# A nanobody against a bacterial glutaredoxin domain-containing protein

The binder covered a largely acidic surface of a bacterial glutaredoxin domain-containing protein, made up of a helix with exposed aromatic side chains, the strands beside it and a glutamate-rich loop. All structures and binding effects described here were computed, and none was measured.

Target sequence: MGIVKIFYKDDCPMCPMAKQLKDHLREKNVAVDDFNVGTTEGLAEATFYRVMALPTILVEDEAENSLGEWRGNVPHIDEVLSAVHSA

Starting nanobody (VHH): QVQLVESGGALVQPGGSLRLSCAASGFISGISSMRWYRQAPGKEREWVAGIKLANGKKSYEDSVEGRFTISRDDARNTVYLQMNSLKPEDTAVYYCAAATYESGTYRILYWGQGTQVTVSS

In silico complex, binder last:
Amino acid sequence: MGIVKIFYKDDCPMCPMAKQLKDHLREKNVAVDDFNVGTTEGLAEATFYRVMALPTILVEDEAENSLGEWRGNVPHIDEVLSAVHSA
Amino acid sequence: QVQLVESGGALVQPGGSLRLSCAASGFISGISSMRWYRQAPGKEREWVAGIKLANGKKSYEDSVEGRFTISRDDARNTVYLQMNSLKPEDTAVYYCAAATYESGTYRILYWGQGTQVTVSS
């Protein structure tokens, strides 16, 4: 089962939608890590994944193989669930 | 817990080479990738190179690609950064990091203490 990574910052206009997606995914027991790119740890992760637009949503398996990505937009939850379960 | 120890930092001349090492110990079976970061004075810590342990895929930040090579020795749980054609702008503290997966909802980056690389005449 895949892990969702959500990259955001505090004053990002589209990031409230990403937070809503995060909450819905967690209600369905999907693993979600969120990263504030204004922090040292969040920026470290963002630069590794070459995050250039916010919000960014990535789905990976435990080996860090990509299962899906949405950069600068928030997908419908069904798209994310499909990627999470493709592992 | 993962413990990381970097070594190999030194003072070198421009155009020179160094090899950094990062030895991992502790709960290493959960590590999904090993990565190098660097931090120059007054700057943010930035990613430099990474290797995914499951498939060995390597990646590099644009300014070091072609000059730096990440590799690993699975028998010693050690990752290396070979740095060639060094420039003064490569001067930084270099940090090794291990990304771990914790089942459920959480991933931790574990950091080493850093090793200083100085490129100067």

Numbering runs sequentially along each chain and follows no antibody scheme. Residues belong to the binder unless marked as the target's.

In the starting model, framework residues Tyr37, Trp47 and Trp111 lay against the target helix. Ser32, Ser33 and Arg35 of CDR1, Lys52 of CDR2 and Arg107 of CDR3 converged on target Glu64 in the loop. A script chose the changes, and each variant was compared with its parent, the best design up to that point.

## CDR2 and CDR3 at the rim

The predicted effect of Ala54→Ser + Asn55→Ser + Tyr106→Trp was a large drop in target engagement. In the parent, these residues only grazed target Ala63, Asn65 and Asp33, respectively. The variant could not be placed reliably on the target, and such light contacts did not explain why.

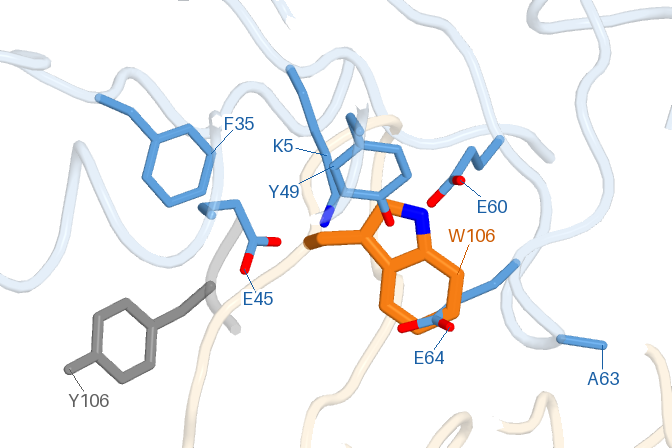
Tyr106→Trp laid onto the parent's pose near target Lys5, Glu60 and Glu64, with the old side chain gray, the new one orange and target residues blue. The close-ups each come from a single predicted structure, whose polar contacts are dashed; only those that persist from model to model count as bonds in the text.

Lys58→Ile + Thr100→Lys + Leu109→Asp was predicted to be a major setback. Lys58 in CDR2 and Thr100 in CDR3 had made no lasting contact, while Leu109 skimmed target Glu41, Ala44 and Glu45. No dependable pose emerged. Repulsion between the aspartate and the helix glutamates was one possibility in this parent, but the three changes could not be separated.

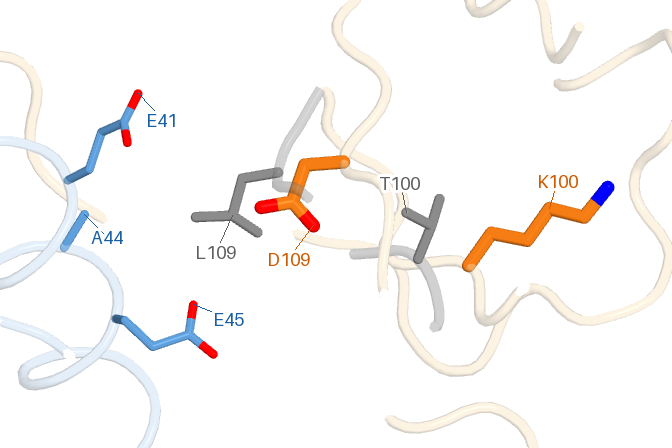
Leu109→Asp and Thr100→Lys with target Glu41, Ala44 and Glu45.

Asn55→Ser alone rendered the binder less potent in the prediction. The CDR2 asparagine had only brushed target Asn65, yet with the shorter serine the binding mode became uncertain. The contacts offered no clear cause.

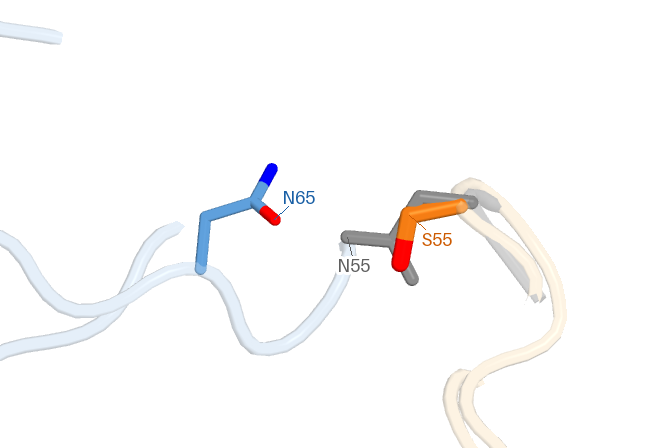
Asn55→Ser laid onto the parent's pose beside target Asn65.

With Arg35→Val + Asn55→Trp + Thr105→Ile, predicted affinity was about maintained. Arg35 had formed salt bridges with target Glu45 and Glu64 and rested on target Phe48, whereas neither Val35 nor Ile105 held a steady contact. Trp55 lay against target Ala63 and Glu64 and hydrogen-bonded to the backbone of target Glu62. The binder adopted a different pose, in which these contacts may have offset the loss. The starting design remained the parent.

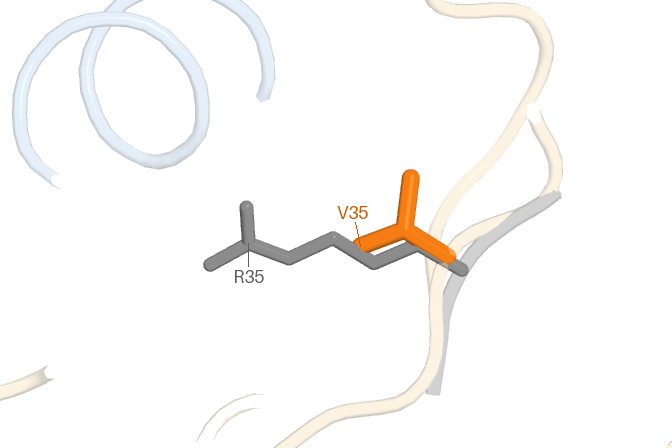
Arg35→Val, with the parent laid onto the new pose and no target residue near enough to draw.

The model estimated that Thr105→Arg boosted binding. The CDR3 threonine had scarcely reached target Ala31, while the arginine formed a salt bridge with target Asp33 on a strand. A long, positive side chain probably suited this acidic edge, and the change was carried forward.

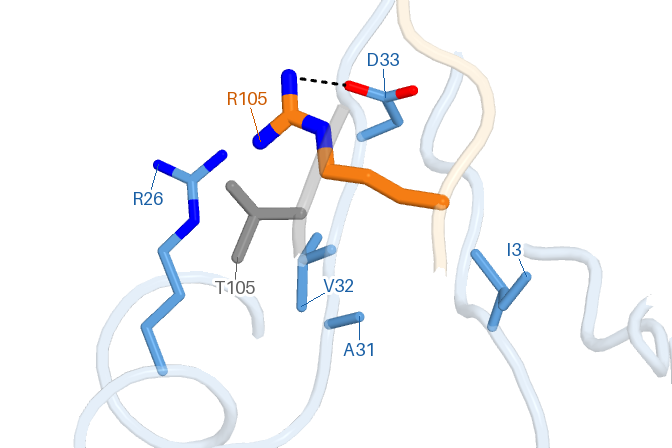
Thr105→Arg near target Ala31 and Asp33, with the parent laid onto the new pose.

## CDR1 and CDR3 over the acidic patch

When Arg35→Val + Gly104→Asp + Tyr106→Asp was made, the binder was expected to bind far worse. In this parent Tyr106 leaned on target Lys5 and hydrogen-bonded to target Glu64, and Gly104 sat near target Glu62. The variant had no trustworthy pose. Removing the salt bridges of Arg35 while adding two carboxylates plausibly made a poor match for an acidic surface.

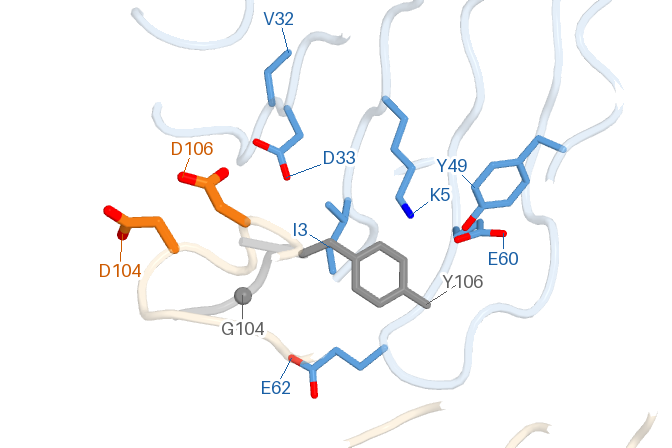
Tyr106→Asp and Gly104→Asp laid onto the parent's pose near target Lys5, Asp33, Glu60 and Glu62.

The computed effect of Leu109→Asp alone was sharply reduced engagement. The leucine had lightly touched target Glu41, Ala44 and Glu45, and the aspartate variant found no convincing placement. Negative charge beside two glutamates may have been costly with CDR3 arranged as it was in this parent.

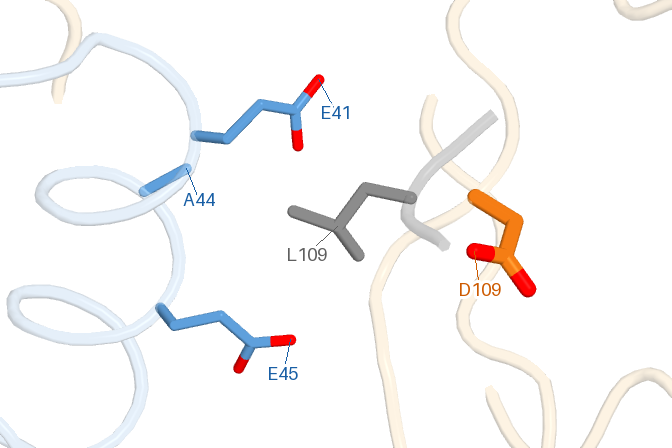
Leu109→Asp laid onto the parent's pose beside target Glu41, Ala44 and Glu45.

Ser32→Ala + Thr100→Lys + Arg105→Gly was predicted to be an improvement. Position 32 traded a hydrogen bond to target Glu64 for packing against target Ala63 and Glu64. Lys100 found no steady partner, and Gly105 gave up the salt bridge to target Asp33. Meanwhile Tyr101 gained packing and a hydrogen bond with target Glu64. A flexible glycine may have let CDR3 settle differently, but no single change could be credited. All three passed into the new parent.

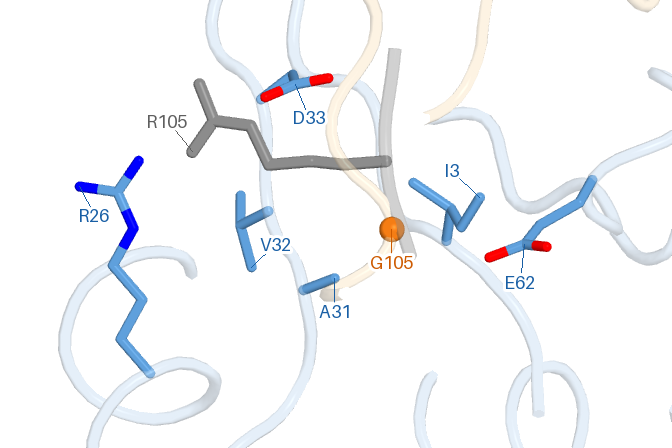
Arg105→Gly with target Ile3, Ala31, Asp33 and Glu62.

## Around the target's glutamate-rich loop

Lys52→Asp left the binder far less potent in the model. The CDR2 lysine had lain along target Glu64 and donated a hydrogen bond to its backbone, and without it no reliable complex was found. Aspartate is shorter, cannot donate that bond and carries the same charge as the loop, any of which could have mattered.

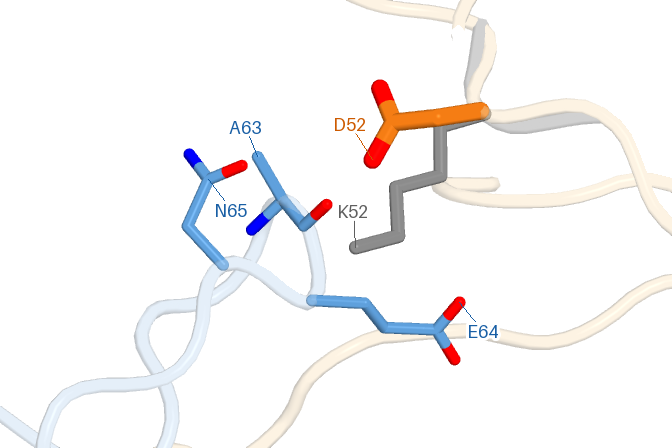
Lys52→Asp laid onto the parent's pose near target Ala63, Glu64 and Asn65.

After Gly105→Asp, predicted affinity worsened. Where glycine had made only glancing contacts, aspartate pressed on target Ala31 and brought its charge close to target Glu62. Tyr101 gained a hydrogen bond to target Glu60 but lost its hold on target Glu64 and its packing with target Lys5. Repulsion may have nudged CDR3 out of place.

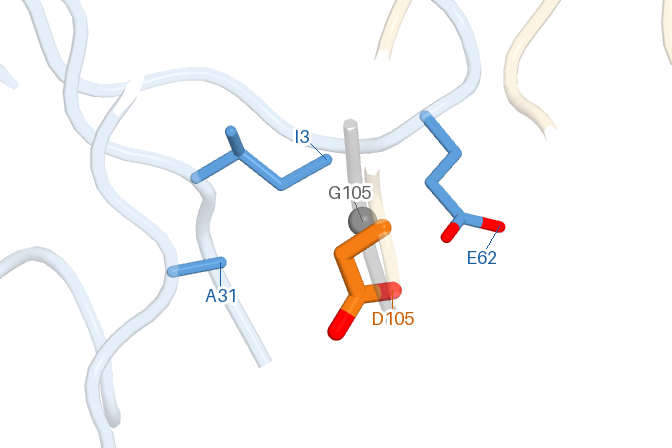
Gly105→Asp with target Ile3, Ala31 and Glu62.

The model estimated that Ala54→Ile + Ala99→Lys + Tyr101→Asn diminished binding. Ile54 packed against target Ala63, and Lys99 in CDR3 paired with target Glu45, though close to the like charge of target Lys5. Tyr101 had covered target Ile3, Lys5, Glu62 and Glu64, whereas asparagine offered only a hydrogen bond to the backbone of target Glu62. Losing the ring may have outweighed the gains.

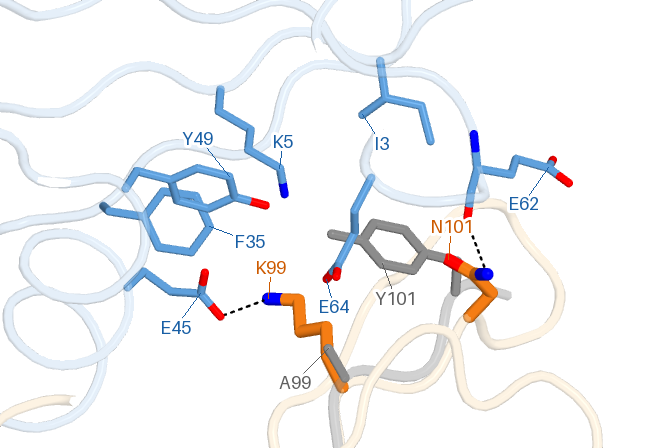
Tyr101→Asn and Ala99→Lys with target Ile3, Lys5, Glu45, Glu62 and Glu64.

With Ala54→Tyr + Tyr101→Gly + Gly105→Asp in place, the binder was expected to bind much worse. Tyr54 rested on target Ala63, but neither Gly101 nor Asp105 kept steady contact, and Ala32 lost its packing with target Ala63. The missing ring at 101 was a likely contributor, alongside an aspartate that had already proved unfavorable alone.

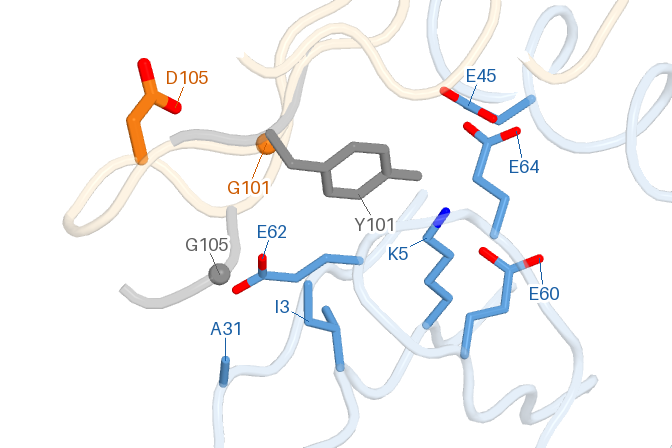
Tyr101→Gly and Gly105→Asp with target Ile3, Lys5, Ala31, Glu62 and Glu64.

The modelled effect of Lys52→Gln + Asn55→Leu + Gly105→Met was greatly reduced engagement. Gln52 only grazed target Glu64, without the lysine's backbone hydrogen bond, and Leu55 and Met105 had no stable partners. The pose shifted, and Tyr101 came away from target Glu64. This fitted a need for lysine at 52, although the other changes could have contributed.

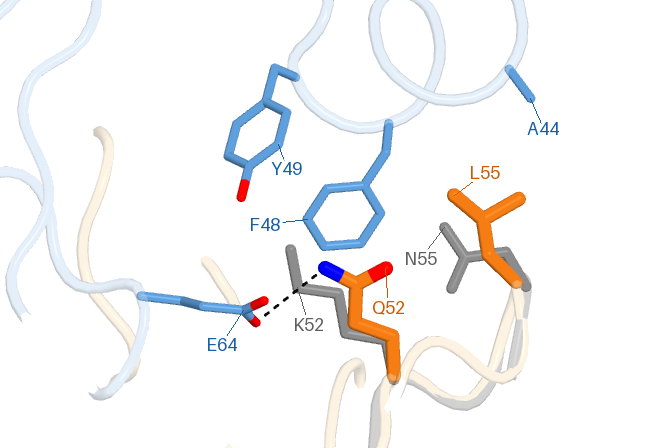
Lys52→Gln and Asn55→Leu near target Phe48, Tyr49 and Glu64, with the parent laid onto the new pose.

Tyr101→His was a predicted setback. Histidine still packed against target Ile3 and Glu62 but lost the tyrosine's packing and hydrogen bonds with target Lys5 and Glu64. This isolated change suggested that a ring was not enough, and that tyrosine's reach and hydroxyl mattered too.

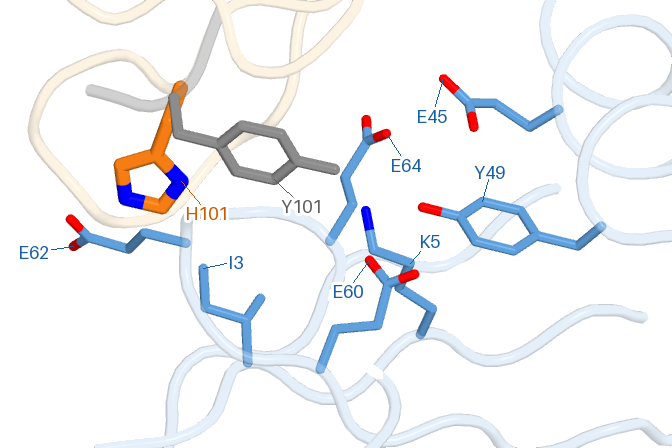
Tyr101→His with target Ile3, Lys5, Glu62 and Glu64.

## The base of CDR3 and the CDR2 flank

Ala99→Val rendered the binder more potent in the prediction. Valine, like alanine, only just reached target Glu64, so the differences lay elsewhere. Tyr37 gained a hydrogen bond to target Glu45, Leu109 packed against that glutamate, and Arg107 settled on target Asp33, while Ala32 and Tyr101 lost some contact. The branched side chain may have acted indirectly by bracing the base of CDR3. This variant became the parent.

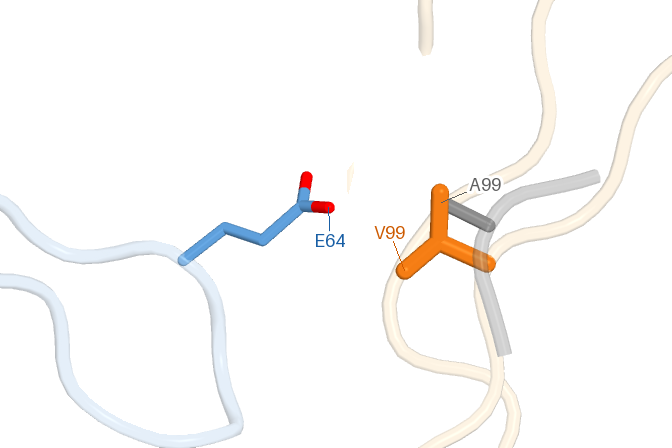
Ala99→Val beside target Glu64.

For Asn55→Ser + Lys58→Thr + Tyr106→Ile, computed affinity fell steeply. These positions had made little or no contact in the parent. In the variant, Ser55 hydrogen-bonded to target Glu64, Thr58 brushed target Phe48, and Ile106 lay against target Phe35 and Glu41. The new contacts belonged to a different pose, apparently a poorer one overall.

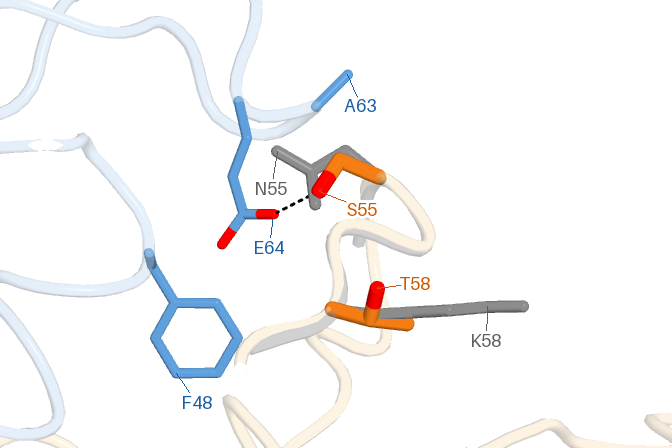
Asn55→Ser and Lys58→Thr near target Phe48, Ala63 and Glu64, with the parent laid onto the new pose.

The model estimated that Asn55→Ser + Lys57→Ile + Leu109→Asp strengthened binding, and all three were kept. Ser55 still only skimmed target Asn65, position 57 in CDR2 had no steady contact before or after, and Asp109 gave up the leucine's packing with target Glu45. Elsewhere, Ala32 regained target Ala63 and framework Glu44 hydrogen-bonded to target Thr40, while some other helix contacts were lost. These shifts did not clearly explain the gain. Two of the changes had been unfavorable alone in earlier parents, so their effects seemed to depend on the surrounding sequence.

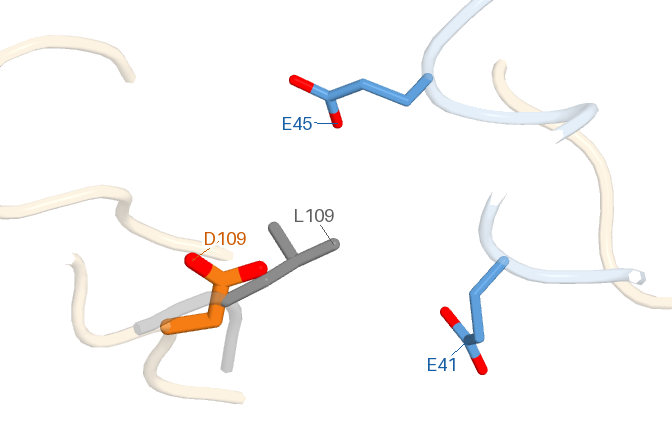
Leu109→Asp with target Glu41 and Glu45.

## Between the target helix and loop

When Val99→Leu + Tyr101→Ser + Glu102→Tyr was made, the binder was predicted to bind far worse. Positions 99 and 102 made only faint contacts before and after. Ser101 merely brushed target Ile3 and Glu62 and lacked the hydrogen bonds to target Lys5 and Glu64. Loss of the tyrosine was again the likeliest cause, though it was not isolated here.

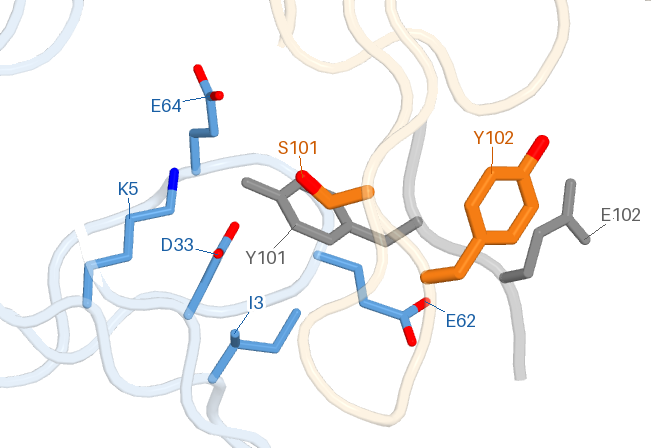
Tyr101→Ser and Glu102→Tyr with target Ile3, Lys5, Glu62 and Glu64.

The predicted effect of Arg35→Tyr was a large loss of engagement. Tyrosine kept the packing against target Phe48 but could not replace the salt bridges to target Glu45 and Glu64. Framework Tyr60 and Asp62 also let go of target Arg50. In this pose, a positive charge linking helix and loop appeared to be worth its closeness to target Lys5.

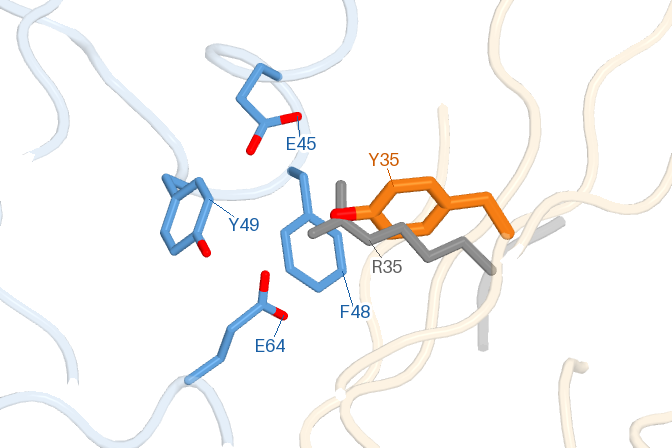
Arg35→Tyr with target Glu45, Phe48, Tyr49 and Glu64.

## The whole interface

The best design was the variant that added Asn55→Ser + Lys57→Ile + Leu109→Asp. Relative to the start it also carried Ser32→Ala + Ala99→Val + Thr100→Lys + Thr105→Gly. It was predicted to bind far better than the starting nanobody, with a confidently modelled interface.

Final sequence: QVQLVESGGALVQPGGSLRLSCAASGFISGIASMRWYRQAPGKEREWVAGIKLASGIKSYEDSVEGRFTISRDDARNTVYLQMNSLKPEDTAVYYCAAVKYESGGYRIDYWGQGTQVTVSS

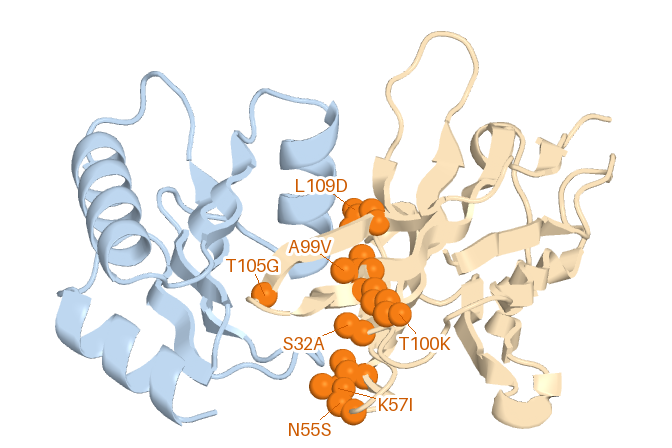
The final complex, with the target pale blue, the binder pale orange and side chains that differ from the start shown as orange spheres.

The predictions favored a binder that surrounded target Glu64. Arginine at 35 bridged it and target Glu45, and lysine at 52 held its backbone while pairing with target Glu60. Tyrosine at 101 supplied a ring against target Ile3 and Glu62, along with hydrogen bonds to target Lys5 and Glu64. The small Ala32 and Ser33 completed the cluster, and valine was preferred to alanine at 99.

The framework, which was never varied, covered the helix and the loop after it. Tyr37 met target Ala44, Trp47 lay on target Thr47 and Phe48, Arg45 paired with target Glu41, and Asp62 and Glu65 paired with target Arg50.

The predictions disfavored a smaller residue at 101, aspartate at 52 or 105, and removal of Arg35, which was tolerated only with other changes and in a different pose. Extra contacts at the rim did not make up for losing Tyr101. Serine at 55 and aspartate at 109 depended on context, so such changes were best judged afresh in each parent.